Client: Which surface of the target does this binder cover? The target is the lipopolysaccharide export protein LptA from a Betaproteobacteria bacterium, and the binder is a 68-residue minibinder.

Target: MSQATRIKTLCLSLMLGLVSPSLFAERADRTKPMTVEADHFVHDEARRISKFQGKVILSKGSLQIRADELEVIEDQEGYQSATALGKPVEFRQKREAVNEMIEGQARKLFYSARDEIVRLEDAAEMRRVVEGKAADLMQGELIVYDSRKERYEVNRAGSPASSTSAQASNPSGRVRVVIQPKVESKP

Starting binder: MEYRVRAVVVVPRPDGSPRRITVTAYIRVDGDPDDEAARRRWVVDRARRIAARFLGLPRARIHLEVEQ

A model of the two together, with the target as the first chain:
């Protein structure tokens, strides 16, 4: 082997050892364990159902759901879904790409860990919070938030969901969207 | 077979006050019984692991008893 070949081989080998840990695009909340605080916890292993009652707080990474009652179901692959009831149910979750929170409330909330969605039903409200101040407010009978795509849809109950921004797509539905101007910060 | 396992777990709140949590777990065990005492110990341990996972607590803080 020539000296040039040996030198190239050694440099290549050393370069393979310099790969930095990559920041995965994987959402931080997706891999976090789900934990629940409540006054009463009932687990049925055969049905893969867990029921919680009394000042319920579900946490999974930055996702937090506060409710009166919660039912968690685990599918055969181990993904969890949750149905929460309250007067109101409240949720909040941190956005991944920016320093913003998504907050919402309704009488009923459904969460799917597999799909990374939150569905708010019955007196549904949702807002984006930027630097501690509400930026947008959305209201409707049904709000679906996709935390992976960071998009939400607002519909009347029983209407087909529409995609993208805060605007409603059901022309026969009465959906209220209020987008507040960004507050200019002072130096 | 299905066992019912119950406990009251006491955990501190952030302000230091105790919170009482009632836990009930229905644990199914398949197959024929070989040793009832060993099976009951397994059921209690399974319920402890489940409760610890959902409540976010160390297993050592969870003491359960099989009813029946």
């Amino acid at each position: 082997m020539s000296q040039a070949t040996r030198i190239k081989t050694l440099c290549l080998s050393l370069m393979l050892g310099l790969v930095s840990p990559s920041l995965f695009a994987e959402r931080a909340d997706r891999t976090k364990p789900m934990t629940v605080e409540a006054d009463h916890f009932v687990h049925d292993e055969a049905r893969r159902i867990s029921k919680f009652q009394g000042k319920v707080i579900l946490s999974k990474g930055s996702l937090q759901i506060r409710a009166d009652e919660l039912e968690v179901i685990e599918d055969q692959e181990g993904y969890q879904s949750a149905t929460a009831l309250g007067k109101p149910v409240e949720f909040r979750q941190k956005r991944e790409a920016v320093n913003e929170m998504i907050e919402g409330q309704a009488r009923k909330l459904f969460y799917s860990a597999r799909d990374e969605i939150v569905r708010l039903e019955d007196a549904a409200e949702m807002r984006r919070v930027v630097e501690g101040k509400a930026a947008d407010l959305m209201q409707g009978e049904l709000i679906v938030y996709d935390s992976r795509k960071e998009r939400y849809e607002v519909n009347r109950a029983g209407s087909p969901a529409s995609s993208t921004s805060a605007q409603a797509s059901n022309p026969s539905g009465r959906v209220r969207v209020v987008i507040q101007p960004k507050v200019e910060s002072k130096p | 077979m299905e066992y019912r396992v119950r406990a009251v777990v006491v955990v501190p709140r952030p302000d230091g006050s105790p919170r009482r949590i009632t836990v009930t777990a229905y644990i199914r065990v398949d197959g024929d019984p070989d040793d009832e005492a060993a099976r009951r110990r397994w059921v209690v341990d399974r319920a402890r692991r489940i409760a610890a996972r959902f409540l976010g607590l160390p297993r050592a803080r969870i003491h359960l008893e099989v009813e029946q």

Consultant: It covers an exposed strand edge and the face beside it. The binder's second strand pairs with the target's backbone from Asp39 to Glu45, and its helix lies over target Phe41 and His43. All structures and outcomes here are unverified predictions from a structural model.

Client: Is binding lost with Arg13Gln, Ala25Met and Tyr26Leu in the binder?

Consultant: No, it's predicted to improve, and this candidate becomes the current lead. On the pairing strand, Ala25 only grazes target His43, whereas Met25 packs against both Phe41 and His43. Leu26 keeps the backbone hydrogen bonds and trades target Val42 for Asp44. Position 13 makes no steady contact. Methionine's reach plausibly helps, but the three edits aren't separated.

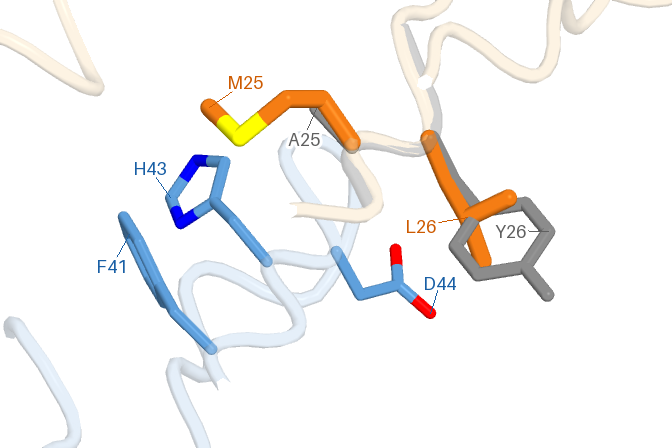
Tyr26Leu and Ala25Met beside target Phe41, His43 and Asp44, with old side chains gray, new ones orange and target residues blue. Dashes in these pictures mark polar contacts in a single prediction; the text counts only contacts that most of the models share.

Client: Do Arg19Ile, Arg28Glu and Ile50Thr impair binding?

Consultant: Yes, predicted binding is badly impaired, with no reliable placement on the target. In the lead, Arg19 forms salt bridges with target Glu37 and Asp39, which isoleucine cannot make. Glu28 would bring negative charge near target Glu45, and Thr50 would shrink a helix contact with His43. Any could contribute.

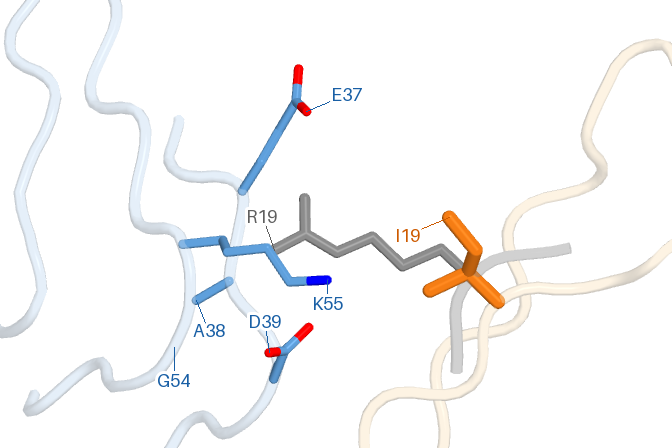
Arg19Ile laid onto the lead's pose, near target Glu37, Asp39, Gly54 and Lys55.

Client: How does a candidate with Arg28Asn, Ala51Leu and Arg53Phe compare with the current lead?

Consultant: It probably underperforms by a wide margin. Asn28 loses a backbone hydrogen bond to target Glu45 and packing on Ala46, while Phe53, like the arginine, only skims the target. Leu51 gains contact with target Phe41, but binder Leu55 loses it, so the added bulk may crowd the helix.

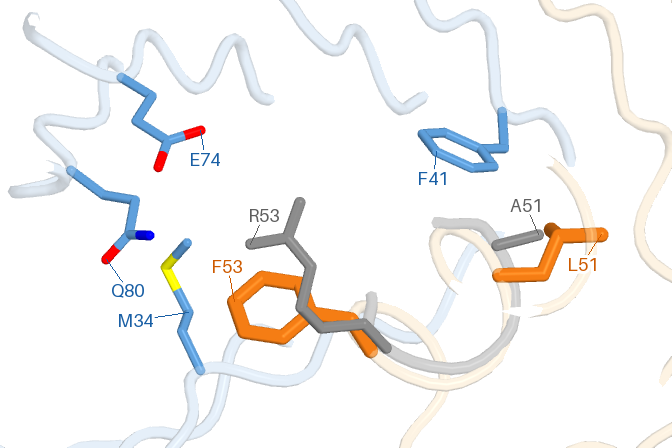
Arg53Phe and Ala51Leu with target Met34, Phe41, Glu74 and Gln80.

Client: Does the binder bind better with Arg19Asn, Pro33Ser and Arg39Leu?

Consultant: No, it's predicted to bind much worse. Short, neutral Asn19 gives up both salt bridges and the hydrogen bonds to the backbone of target Gly54 and Lys55. Binder positions 33 and 39 have no steady target contact, so losing Arg19 from this acidic patch is the likeliest cause.

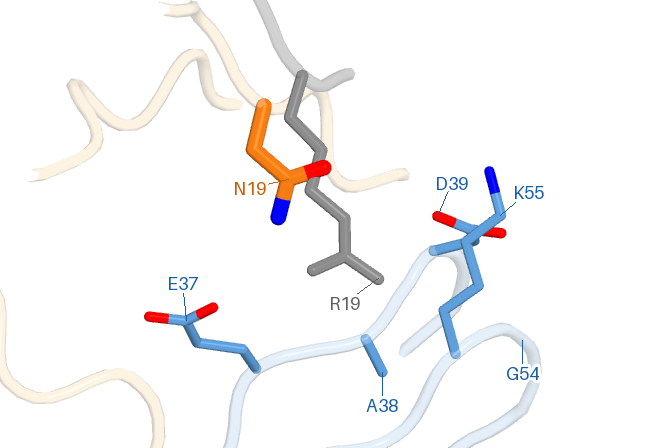
Arg19Asn near target Glu37, Asp39, Gly54 and Lys55.

Client: Would Ile27Met, Arg39His and Phe54Ala compromise the binder's hold?

Consultant: Unlikely; the predicted hold stays about the same, and the lead stands. Met27 packs on target Glu45 as isoleucine does, and His39 stays off the interface. Ala54, on the helix, loses target Ser50 and Phe52 but keeps Phe41 and the backbone hydrogen bond to Val36. The ring seems dispensable in this combination.

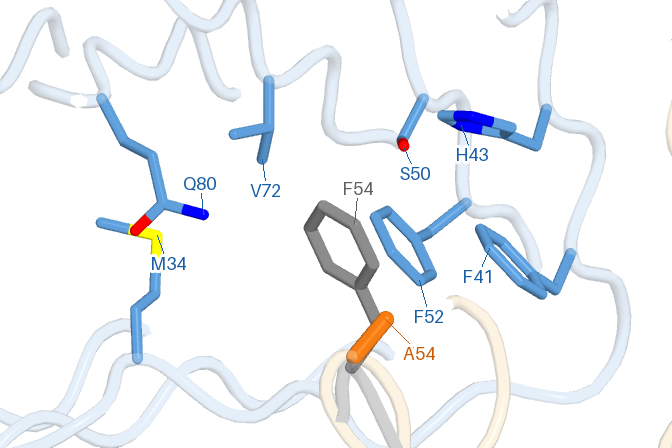
Phe54Ala facing target Phe41, Ser50 and Phe52.

Client: Where does Pro33Thr fall: stronger binder, weaker binder or no change?

Consultant: No change is predicted, so it isn't kept. Neither residue in this binder loop makes steady contact with the target.

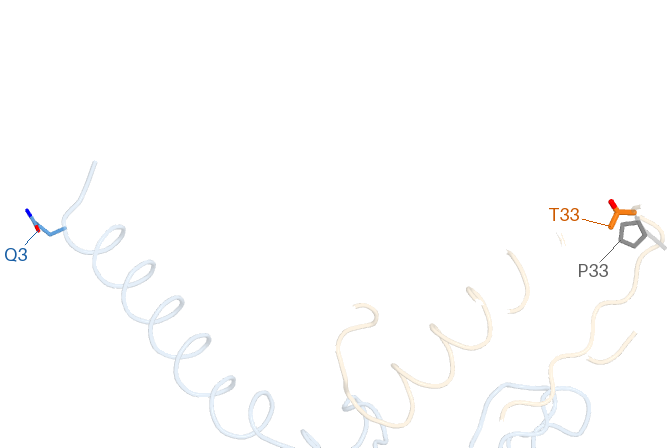
Pro33Thr with target Gln3.

Client: Is binding lost with Met25Gln?

Consultant: Yes, predicted binding declines. Glutamine still packs on target His43 but loses Phe41, and binder Thr24 slips off target Val42. The two side chains are similar in length, which suggests that methionine's nonpolar character is what suits the aromatic ring.

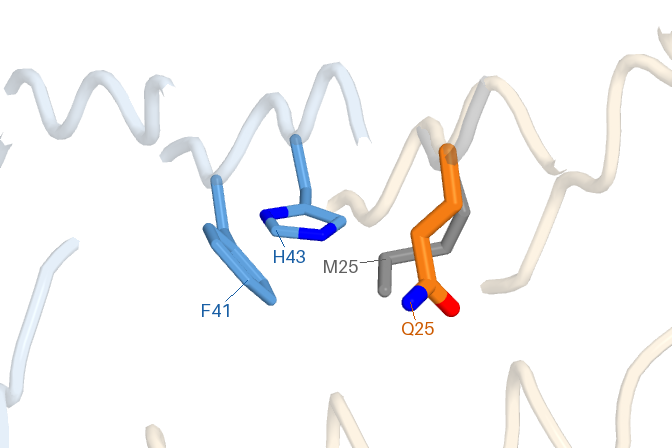
Met25Gln beside target Phe41 and His43.

Client: Does Gly56Thr impair binding?

Consultant: Yes, severely, according to the prediction. Both residues only brush the target around Thr35, yet binder Phe54 loses target Ser50 and binder Ile27 loses Glu45. Glycine just past a helix often takes a backbone shape that threonine strains to adopt, which may explain the cost.

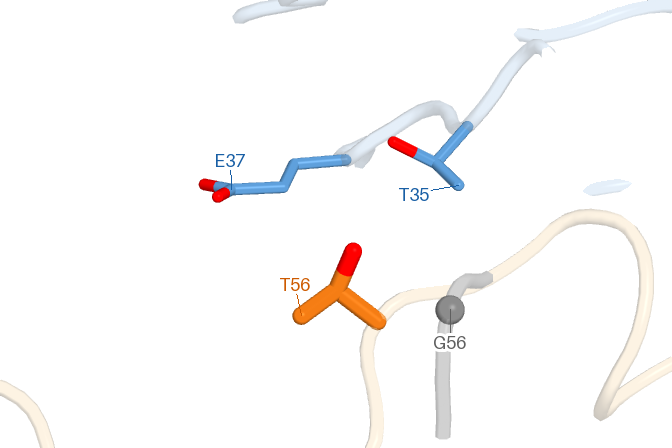
Gly56Thr near target Thr35 and Glu37.

Client: How do Leu26Pro, Ile50Val and Phe54Trp measure up?

Consultant: They probably underperform the current lead. Trp54 touches more of the target, including Met34 and Glu74, but Val50 loses Glu45 and Pro26 loses the backbone hydrogen bonds to His43 and Glu45. Proline has no amide hydrogen to donate, so broken strand pairing is a reasonable suspect.

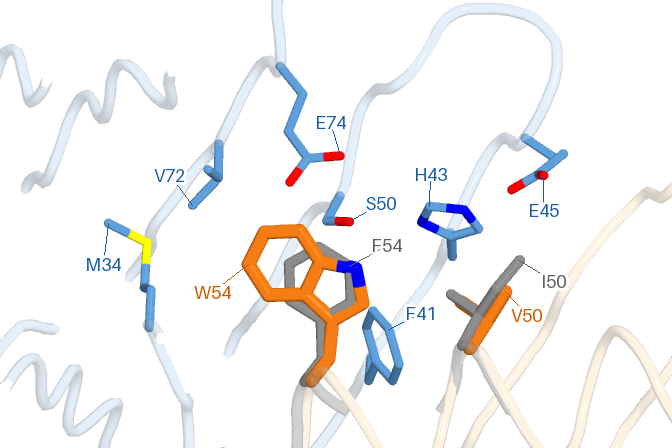
Phe54Trp and Ile50Val with target Met34, Phe41, His43, Glu45 and Glu74.

Client: Is binding better with Ile27Phe, Arg46Pro and Phe54Leu?

Consultant: No, it's predicted to be far worse, and no dependable complex emerges. Pro46 removes the salt bridge to target Glu45 and may kink the helix. The other edits alter side chains that pack on target Glu45 and Phe41 in the lead, so the blame can't be assigned.

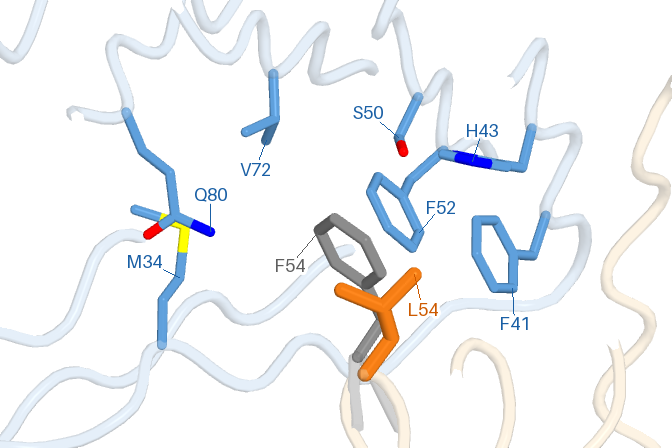
Phe54Leu laid onto the lead's pose, near target Phe41, Ser50 and Phe52.

Client: Would Arg28Pro compromise the hold?

Consultant: Unlikely; the hold is predicted to tighten, and this becomes the current lead. At the end of the pairing strand, Pro28 gives up a backbone hydrogen bond to target Glu45 but packs on both Glu45 and Ala46. Binder Ile27 and Arg46 stop packing on Glu45, though the salt bridge survives. Proline's rigid ring may fit and steady this strand end.

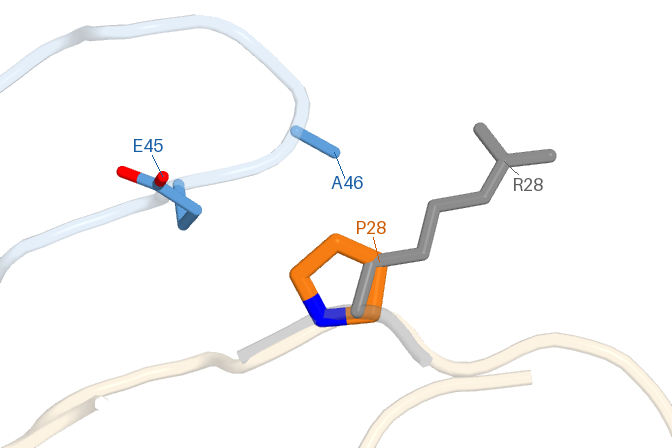
Arg28Pro beside target Glu45 and Ala46.

Client: Stronger, weaker or unchanged with Val23Trp, Arg46His and Ile50His?

Consultant: Much weaker in the prediction, which finds no convincing binding position. Trp23 would put a large ring where valine meets target Phe41. His46 is probably too short and too seldom charged to pair with target Glu45, and His50 replaces a nonpolar contact with His43. Their effects can't be separated.

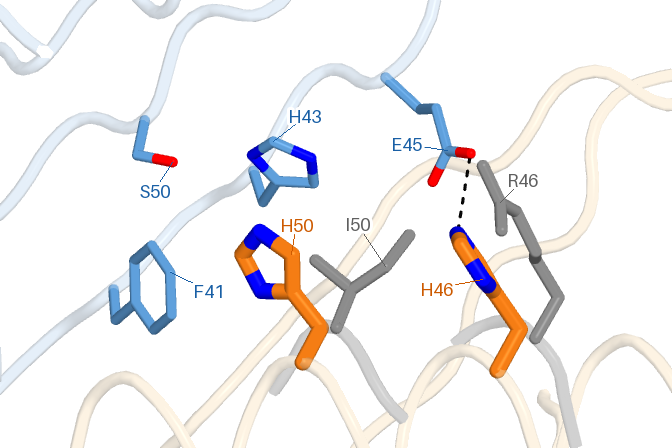
Ile50His and Arg46His with target Phe41, His43 and Glu45.

Client: Is binding lost with Leu55Phe?

Consultant: Yes, it's expected to decline. Phe55 still packs on target Phe41, but binder Thr24 loses target Val42 and binder Ile50 loses Glu45. The larger ring may nudge its neighbours out of place.

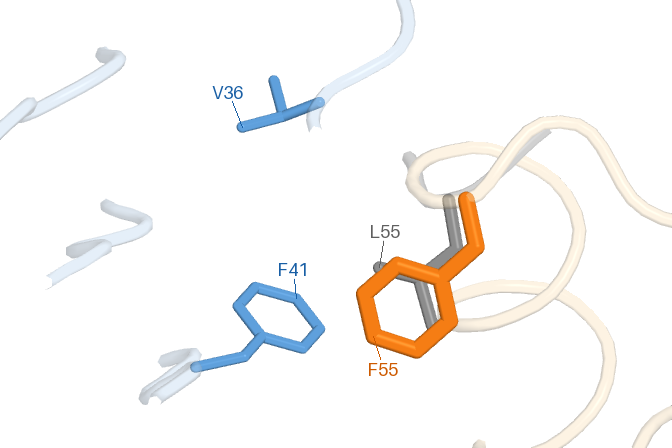
Leu55Phe near target Val36 and Phe41.

Client: Do Ile21Ala, Val23Gly and Thr24Glu impair binding?

Consultant: Yes, predicted binding falls sharply. Glu24 keeps its backbone hydrogen bonds but loses target Val42. Ala21 no longer grazes target Phe41, Gly23 stops packing on it, and binder Phe54 and Leu55 lose it too. Stripping so much cover from that ring probably hurts.

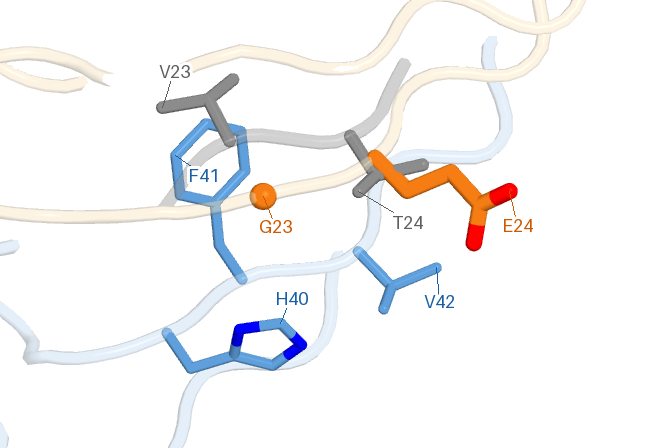
Thr24Glu and Val23Gly along target His40, Phe41 and Val42.

Client: How do Arg20Pro, Val23Gly and Phe54Leu compare with the current lead?

Consultant: They probably match it, and aren't carried forward. Pro20, like arginine, only grazes target Asp39. Leu54 keeps the backbone bond to target Val36 but packs on His43 instead of the Phe41 patch. Gly23 also withdraws from Phe41, yet binder Ala7 and Ile21 now pack there, which may compensate.

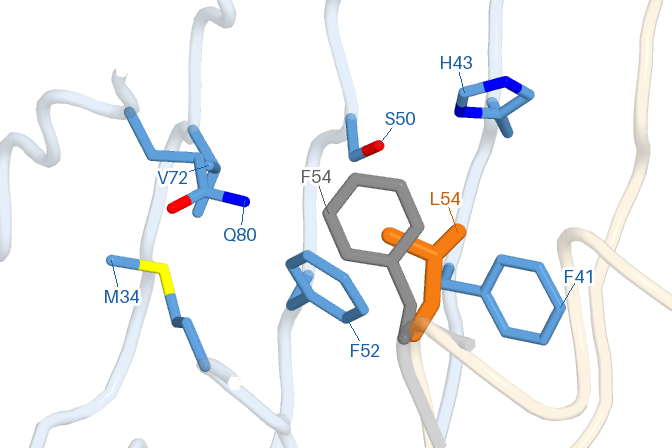
Phe54Leu with target Phe41, His43, Ser50, Phe52 and Val72.

Client: Does the binder bind better with Phe54Ile?

Consultant: No, the prediction is worse. Ile54 keeps target Val36, Phe41 and Phe52 but loses Ser50 and Val72. Lost packing isn't a full explanation, since alanine and leucine are tolerated alongside other edits. Isoleucine's branching next to the backbone may sit poorly at this helix end.

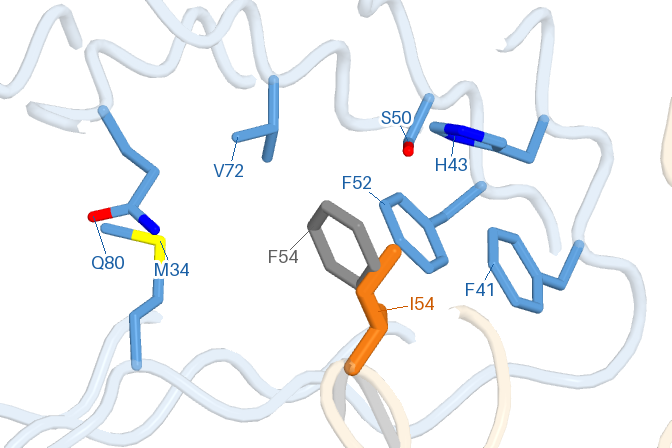
Phe54Ile facing target Phe41, Ser50, Phe52 and Val72.

Client: Would Leu55Gln compromise the hold?

Consultant: Yes, the predicted hold weakens greatly. Gln55 has no steady target contact, the binder shifts, and binder Phe54 loses its backbone bond to target Val36. Leucine's nonpolar packing on Phe41 seems to help seat the helix.

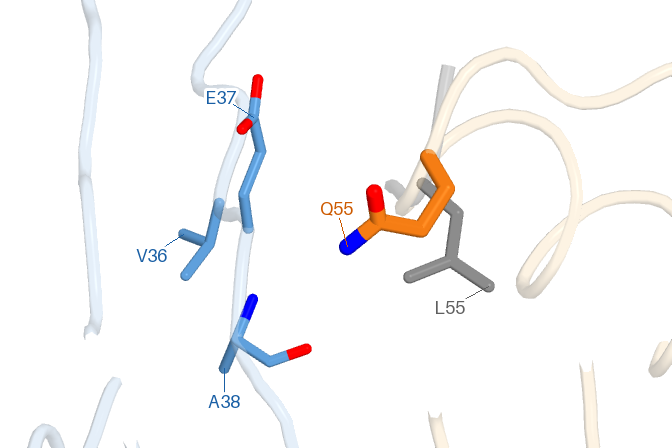
Leu55Gln, with the lead laid onto the new pose, near target Val36, Glu37 and Ala38.

Client: Which bin for Val23Gly alone: stronger, weaker or no change?

Consultant: No change is predicted, so the lead stays. Gly23 and binder Leu55 no longer pack on target Phe41, but binder Ala7 and Ile21 take over. This suggests that the earlier drop with Ile21Ala and Thr24Glu needs at least one of those edits, perhaps because alanine cannot fill the gap.

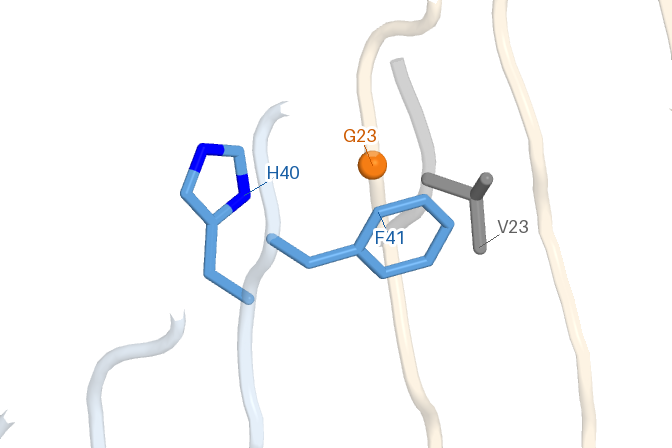
Val23Gly beside target His40 and Phe41.

Client: Which design comes out best overall?

Consultant: The one carrying Arg13Gln, Ala25Met, Tyr26Leu and Arg28Pro. It is predicted to bind far better than the start, with a confidently modelled interface.

Final binder: MEYRVRAVVVVPQPDGSPRRITVTMLIPVDGDPDDEAARRRWVVDRARRIAARFLGLPRARIHLEVEQ

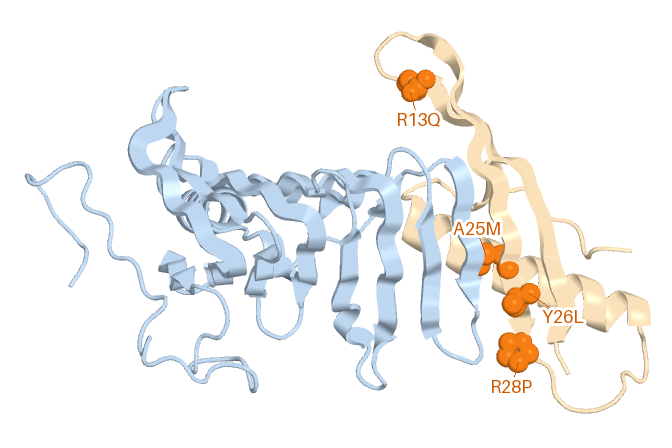
The final complex, with the target pale blue, the binder pale orange and side chains that differ from the start as orange spheres.

Client: What does this target want from a binder?

Consultant: The predictions favor a strand that pairs through binder positions 22, 24 and 26 with the target's edge, with proline at 28 against target Glu45 and Ala46. They favor nonpolar cover for target Phe41 and His43, from methionine at 25, leucine at 55 and probably isoleucine at 50. Arginines at 19 and 46 appear to suit the target's acidic residues, though neither is changed alone. Position 23 can shrink when its neighbours fill in, and 54 has some latitude while its backbone bonds to target Val36.

They argue against glutamine at 25 or 55, phenylalanine at 55, isoleucine at 54 and threonine in place of Gly56. Less certainly, they discourage proline at 26 or 46 and extra bulk around target Phe41.